Side-chain changes in a nanobody directed at a Wohlfahrtiimonas STAS domain-containing protein

The target, a STAS domain-containing protein from Wohlfahrtiimonas, is represented by this sequence: MSDCLKATGQGVYQLIGEFNKFTIPEYDRVIRTAFKNEAPSLLSLNAVSRCDSAFVALLISYKHDYPSLALDAIPEQLSKLLMLYNVANWFTH

The binder is a nanobody of 115 residues, with this starting sequence: QLQLVESGGGLVQAGGSMRLSCAASRNIDSYIVGWHRQAPGKQRELVAKIAYRFIDYADSVKGRFTISRDNTKNTVYLQMNSLKVEDTAVYYCAATNIAAEETYWGQGTQVTVSS

Modelled complex:
Amino acid sequence: MSDCLKATGQGVYQLIGEFNKFTIPEYDRVIRTAFKNEAPSLLSLNAVSRCDSAFVALLISYKHDYPSLALDAIPEQLSKLLMLYNVANWFTH
Amino acid sequence: QLQLVESGGGLVQAGGSMRLSCAASRNIDSYIVGWHRQAPGKQRELVAKIAYRFIDYADSVKGRFTISRDNTKNTVYLQMNSLKVEDTAVYYCAATNIAAEETYWGQGTQVTVSS
């Protein structure tokens, strides 16, 4: 049921699977429920198999709500999308 | 379809101030909204952008220009202070829905700064 997210404790989460405009609406509900229980500090993306521009929009919204959130293991495709939309500097720290 | 209408442009003396408005035909809370400008014979350049609480400016306008928005009016503003002749350009509003990979542009408003 919660196959898109693995909590490893102390605000560390792993996102899992394909994140696109079709999967994100349900995944977002699952993820935000977990974030309300324990605010995220680190989000690992090493298990994200595919992503698109909708995932960029999702991550911006998470960074807005949790400004200290850091990303780990950013896929090359995501890095290119962040540069394409000129928002990469919002995730560099 | 999203429509953007810029207003507030005109003629101003160097050192003066001017406020541009970009009114959207519907809610743009989740959009990246940017002000761009194009001077005669030059490429269009990003001046300022805003998404949620994140704001960026081109180096050439930092400290002089301020972007802001009023979500209750679906409107984004560009306050331009300490204007210079080199700020003369047509100013365009653009709104990007990243999730849908859609960008909409306004018609532009002329800003002319005289010495």

All structures and effects on binding described here are computed predictions, not measurements. Residues are numbered sequentially along each chain, without an antibody numbering scheme.

The site is largely helical. From the binder's CDR2, Tyr52 lies against target Ile60, Ser61 and His64, with Arg53 and Phe54 also meeting that histidine. Binder Lys49, Ala51, Phe54 and Asp56 gather around target Trp90. From CDR3, Thr96, Ile98, Ala99 and Glu101 cover a patch formed by target Ser53, Ala54, Val56, Ala57 and Tyr85. Each design is compared with its parent sequence, the best obtained up to that point.

1. In the Y52S/T96W variant, the binder's predicted hold on the target is weaker. Serine removes the CDR2 ring that lies against target Ile60, Ser61 and His64, while tryptophan adds bulk where CDR3 meets target Tyr85. No reliable bound arrangement emerges, and either change could be responsible. The parent sequence is kept.

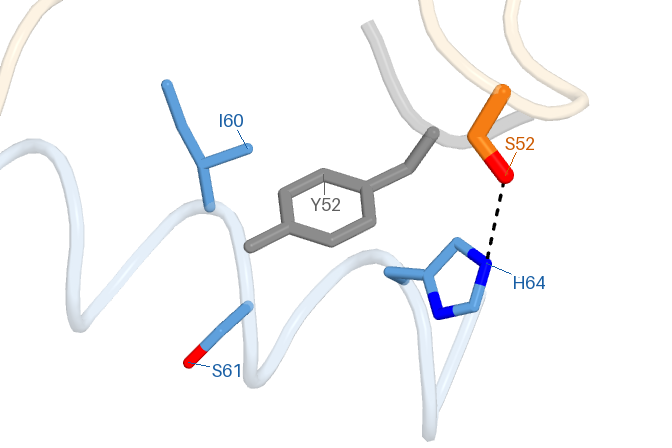
The Y52S change, with the old side chain in gray, the new one in orange, and target Ile60, Ser61 and His64 in blue. The close-ups each come from a single predicted structure, whose polar contacts are dashed; the description keeps to bonds found in a majority of the models.

2. The computed grip of the A51V variant neither tightens nor loosens appreciably. Valine rests on target Trp90, as alanine does, while binder Tyr52 loses contact with target Ser61 and binder Arg53 with target Pro67. The short, branched side chain reaches no new partner and is not carried forward.

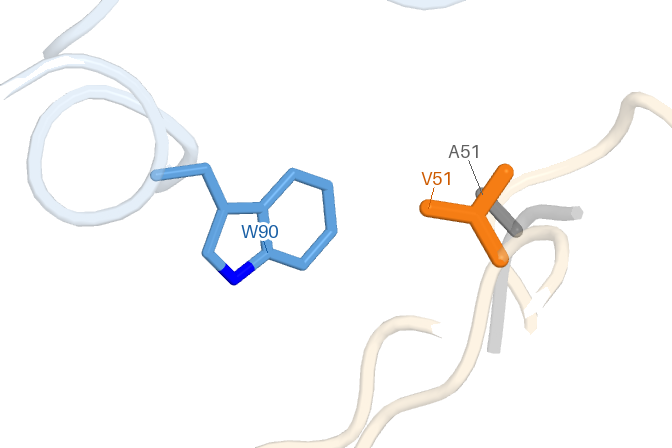
The A51V change beside target Trp90.

3. The A99M variant, modelled in complex with the target, is seemingly a weaker binder. In the parent, Ala99 of CDR3 sits against target Ala54. Such a meeting of methyl groups may leave little room for methionine, although the variant's placement is too uncertain to show a clash. Alanine stays.

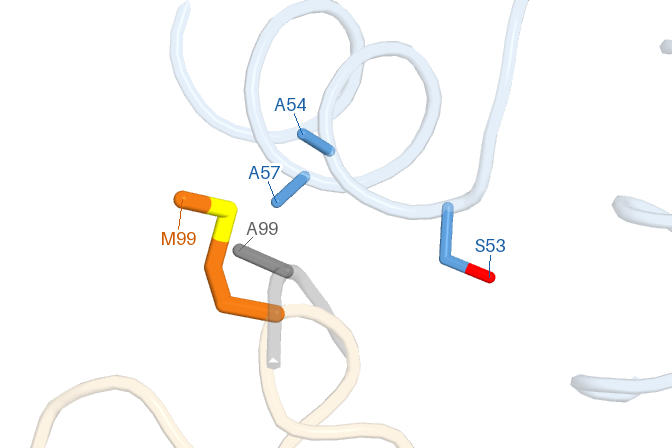
The A99M change with target Ser53, Ala54 and Ala57.

4. With Y52W, the binder's hold is predicted to be weaker. Tryptophan keeps the position aromatic, but its fused rings may fit poorly where tyrosine meets target Ile60, Ser61 and His64. Its own contacts cannot be assigned with confidence, and tyrosine is retained.

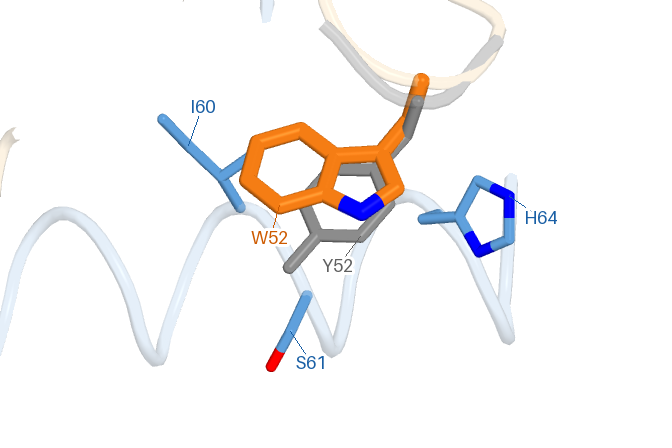
The Y52W change with target Ile60, Ser61 and His64.

5. The modelled grip of the F54Y/A99V variant loosens. One change adds a hydroxyl to the CDR2 ring lying among target Ile60, Lys63, His64 and Trp90, and the other enlarges the side chain facing target Ala54. The complex is poorly defined, and this design alone cannot divide the blame. Neither change is kept.

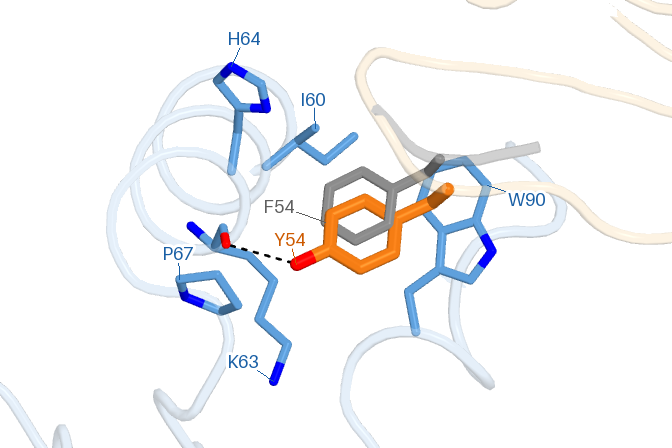
The F54Y change among target Ile60, Lys63, His64, Pro67 and Trp90.

6. Modelled with the target, the Y52H variant appears to be a weaker binder. Histidine offers a smaller, more polar ring, which probably covers target Ile60, Ser61 and His64 less well than tyrosine. There is no dependable geometry to confirm this, and the parent sequence stands.

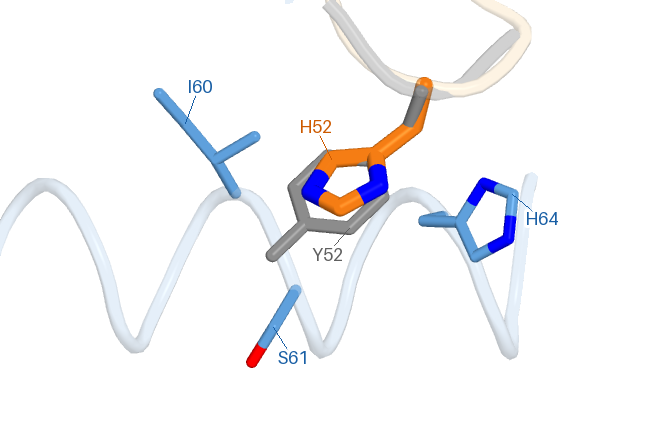
The Y52H change beside target Ile60, Ser61 and His64.

7. In the Y52L variant, the expected hold on the target is weaker. Leucine is hydrophobic and could in principle suit target Ile60, but it lacks tyrosine's flat face and hydroxyl. Its position remains unresolved, though the outcome suggests that hydrophobicity alone is insufficient here. The change is dropped.

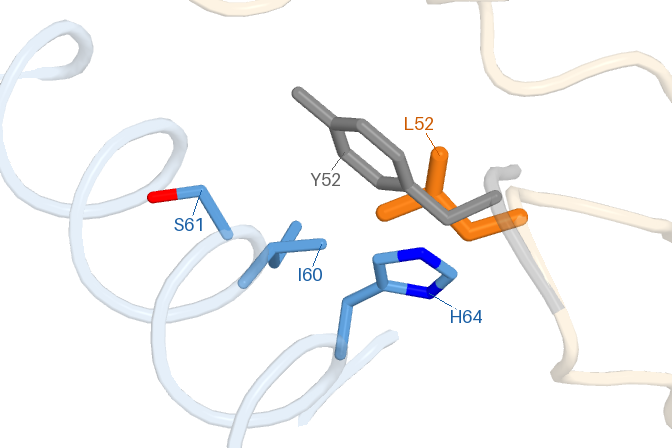
The Y52L change with target Ile60, Ser61 and His64.

8. The predicted grip of the I32L variant tightens. Ile32 of CDR1 only grazes target Val87, whereas leucine settles against target Trp90. The two side chains are isomers, so the gain plausibly comes from shape, with a branch farther from the backbone meeting the indole more readily. This design becomes the parent sequence.

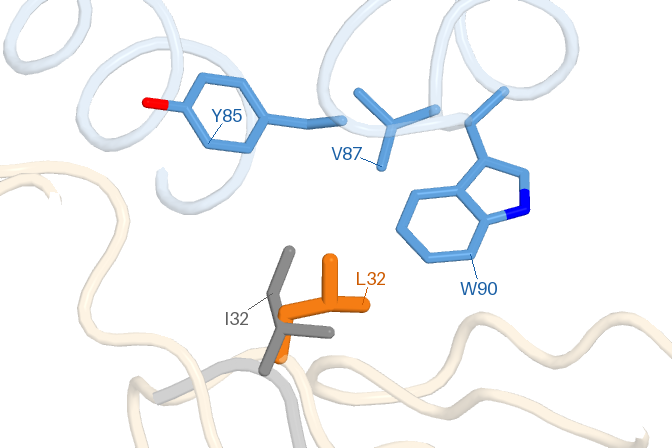
The I32L change with target Tyr85, Val87 and Trp90.

9. The I98P variant is, as modelled, a far weaker binder. Ile98 of CDR3 spans target Ser53, Val56, Ala57 and Tyr85, a largely nonpolar patch. Proline has less reach and constrains the backbone, so it may cost both packing and loop shape. The binder can no longer be placed reliably, and isoleucine stays.

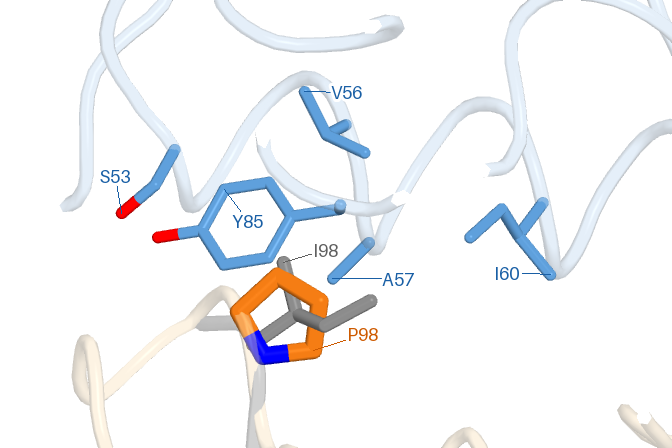
The I98P change among target Ser53, Val56, Ala57, Ile60 and Tyr85.

10. In the F54R/A99L variant, the computed hold is far weaker. Arginine puts a flexible, positively charged chain where phenylalanine meets target Lys63, His64 and Trp90, and leucine adds bulk opposite target Ala54. Repulsion from the lysine and crowding at the alanine are both plausible, but the uncertain complex establishes neither. Both changes are discarded.

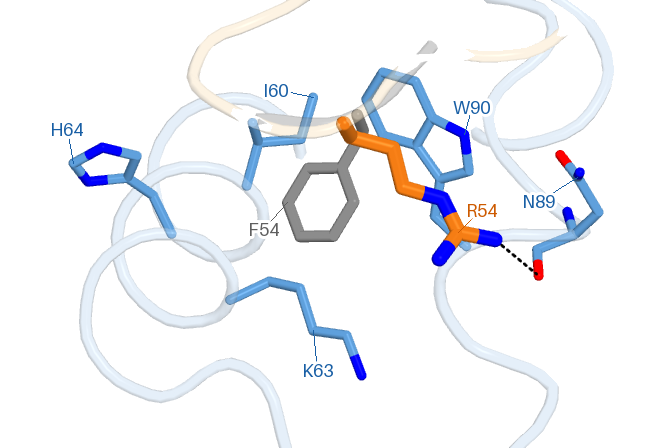
The F54R change with target Ile60, Lys63, His64, Asn89 and Trp90.

11. The grip of the I55T variant is predicted to stay much the same. Either side chain at this CDR2 position only brushes target Trp90. Elsewhere, binder Arg53 loses a hydrogen bond to target His64, and binder Asp56 loses its hydrogen bond and packing with target Trp90. The contacts do not explain why these losses cost so little. The parent sequence is retained.

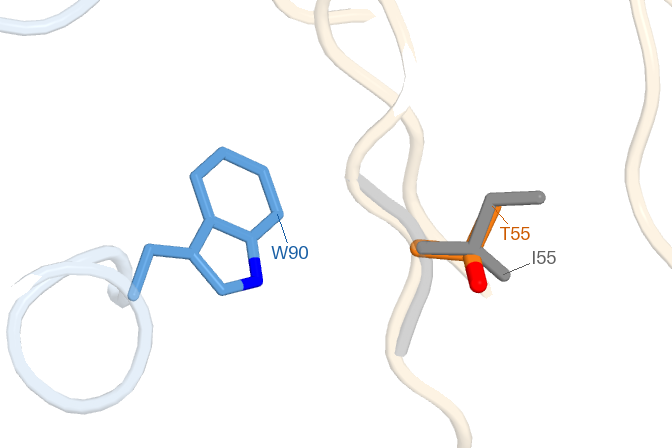
The I55T change near target Trp90.

12. The Y52T variant, modelled with the target, is seemingly a far weaker binder. Threonine retains a hydroxyl but is probably too short to replace the ring across target Ile60, Ser61 and His64. No trustworthy arrangement of the complex is obtained, and tyrosine stays.

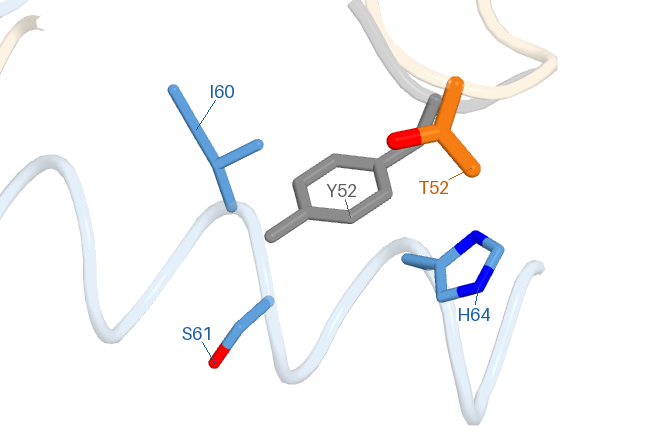
The Y52T change beside target Ile60, Ser61 and His64.

13. With Y52Q/R53T, the predicted hold is far weaker. In the parent, binder Arg53 hydrogen-bonds to the backbone and side chain of target His64 and touches target Pro67, while binder Tyr52 covers target Ile60, Ser61 and His64. Replacing both probably strips much of the support around the histidine, although the new contacts are undetermined and the effects cannot be separated. Neither change is adopted.

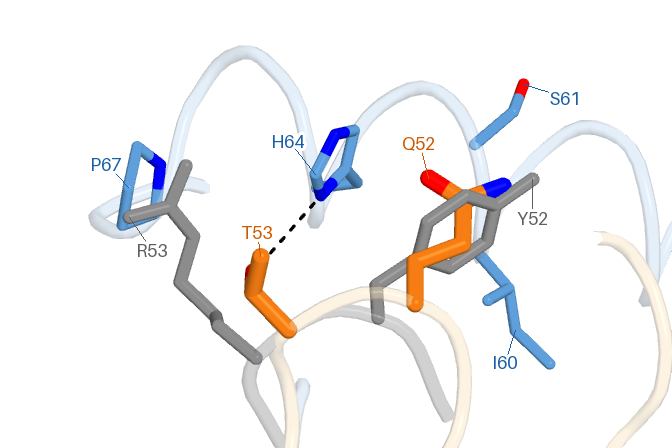
The Y52Q/R53T changes with target Ile60, Ser61, His64 and Pro67.

14. The modelled grip of the F54Y variant is essentially unchanged. Tyrosine stays against target Lys63 and Trp90 and adds a hydrogen bond to the lysine's backbone, but gives up contact with target His64, apparently an even exchange. This points to A99V as the likelier liability in design 5, although the parent differs. Phenylalanine is kept.

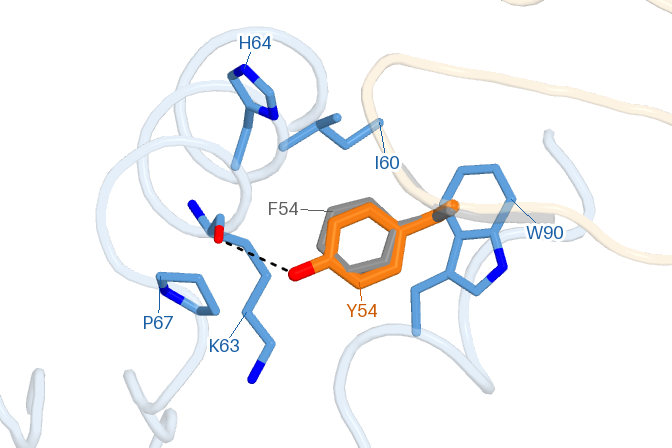
The F54Y change with target Ile60, Lys63, His64, Pro67 and Trp90.

15. The S30K/Y31D variant, modelled in complex with the target, is seemingly a stronger binder. Neither CDR1 position makes a lasting contact with the target before or after, so the contacts do not explain the gain. The new charges might act indirectly on loop conformation, but neither can be credited alone. Both enter the parent sequence alongside Leu32.

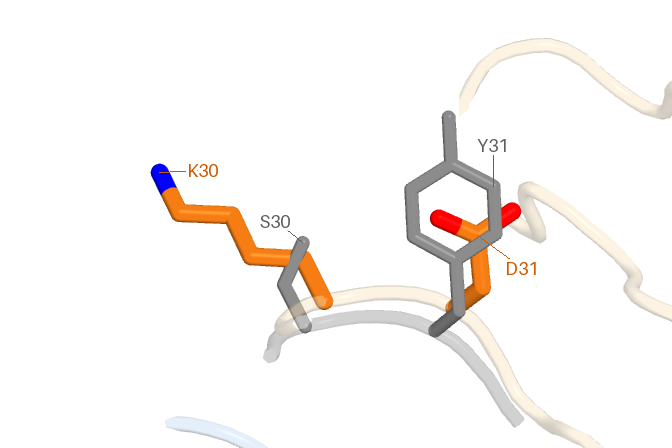
The S30K/Y31D changes, with no target residue close enough to be drawn.

16. In the R53I variant, the expected hold is far weaker. Isoleucine still touches target His64, but its nonpolar side chain cannot reproduce arginine's hydrogen bonds to that residue's backbone and ring. Their loss is the likely cause, and a new contact between binder Leu46 and target Asn86 does not compensate. Arginine remains.

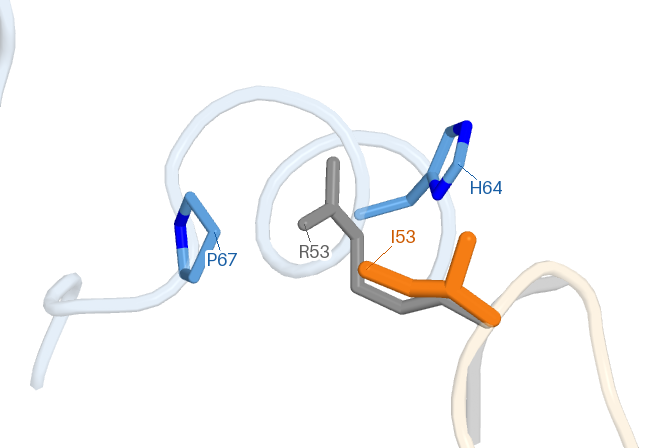
The R53I change beside target His64 and Pro67.

17. The predicted grip of the A51M variant tightens greatly. Alanine touches only target Trp90, whereas methionine also reaches target Ile60, and binder Phe54 regains contact with that isoleucine. A long, flexible, nonpolar side chain seems to fill the space between these target residues, which valine did not bridge in an earlier parent. This design becomes the parent sequence.

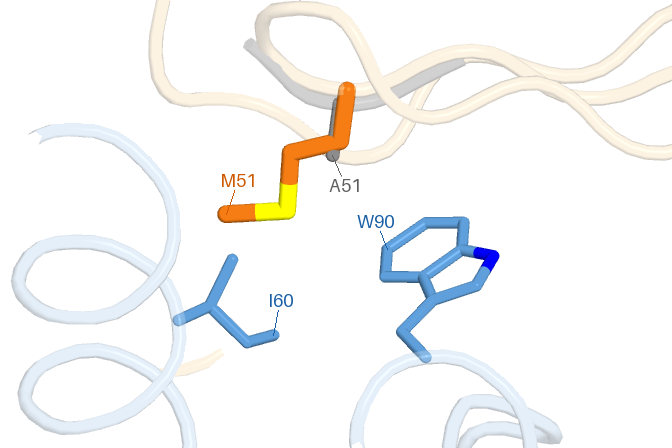
The A51M change with target Ile60 and Trp90.

18. As modelled, the F54I variant appears to be a weaker binder. Isoleucine keeps target Lys63 and Trp90 but loses target Ile60 and His64, and binder Asp56 no longer hydrogen-bonds to the tryptophan. New contacts from binder Leu32 to target Tyr85 and Val87 do not offset this. A broad ring probably spans the site better, and phenylalanine stays.

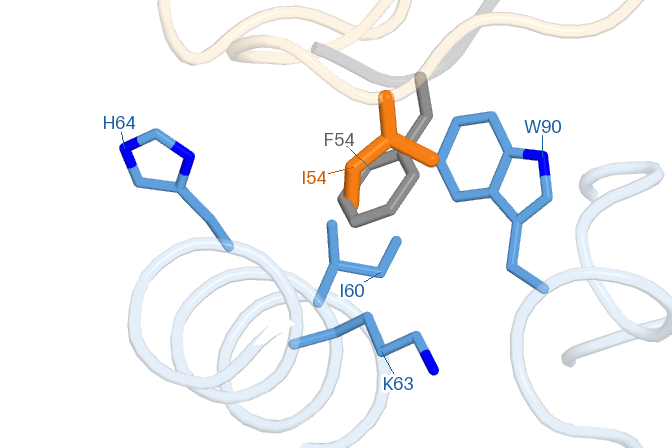
The F54I change among target Ile60, Lys63, His64 and Trp90.

19. In the K30G/M51L variant, the computed hold is weaker. Leucine meets target Ile60 and Trp90 as methionine does, and binder position 30 makes no persistent contact in either form, so the contacts leave the decline unexplained. Branched leucine may fit less closely, or glycine may loosen CDR1. Neither change is carried forward.

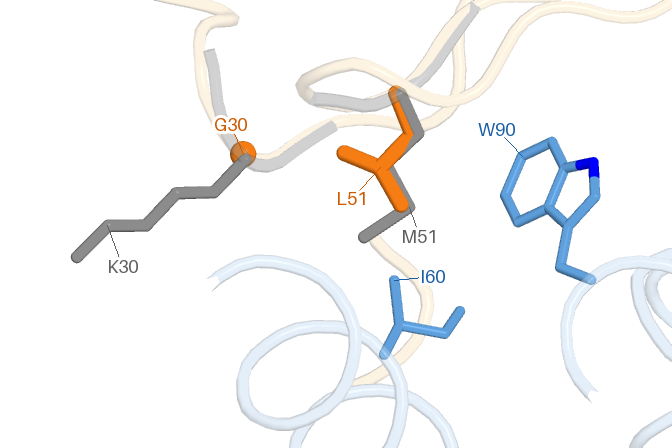
The K30G/M51L changes, with target Ile60 and Trp90 drawn.

The best design overall is design 17, which carries S30K/Y31D/I32L/A51M. It is predicted to bind far better than the starting nanobody, and its interface is modelled with confidence. Its sequence is: QLQLVESGGGLVQAGGSMRLSCAASRNIDKDLVGWHRQAPGKQRELVAKIMYRFIDYADSVKGRFTISRDNTKNTVYLQMNSLKVEDTAVYYCAATNIAAEETYWGQGTQVTVSS

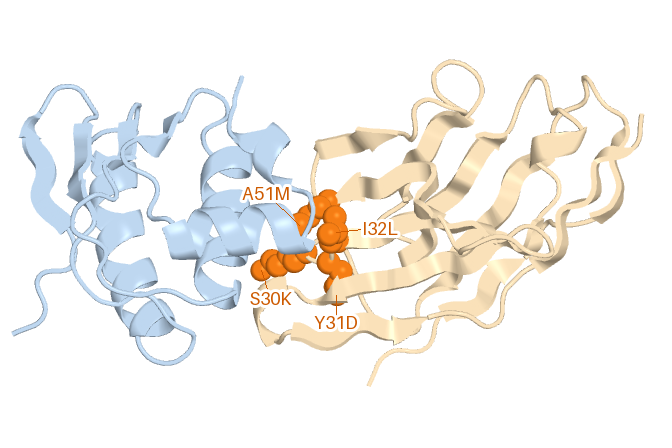
The whole final complex, with the target in pale blue, the binder in pale orange and the side chains that differ from the start as orange spheres.

Against this target, the predictions favor nonpolar coverage of target Ile60 and Trp90, bordered by hydrogen bonds. Methionine at binder position 51 bridges the two, and leucine at 32 adds packing on the tryptophan. Binder position 54 is best served by an aromatic ring, either phenylalanine or tyrosine, while position 52 prefers tyrosine to every alternative tried. At the border, binder Arg53 hydrogen-bonds to the backbone of target His64, binder Lys49 to the backbone of target Asn86, and binder Asp56 to target Asn89 and Trp90. Of these polar residues, only the arginine is tested by substitution.

In CDR3, the predictions favor isoleucine at 98 over the patch around target Val56 and Tyr85, and a small alanine at 99 opposite target Ala54. Binder Thr96 and Glu101 meet target Tyr85 and Ser53 respectively, though their individual contributions are unknown. In CDR1, Lys30 and Asp31 are favored as a pair without an evident contact. The changes to avoid in the binder are replacement of Tyr52, a nonpolar substitute such as isoleucine for Arg53, loss of the ring at 54, proline at 98 and added bulk at 99.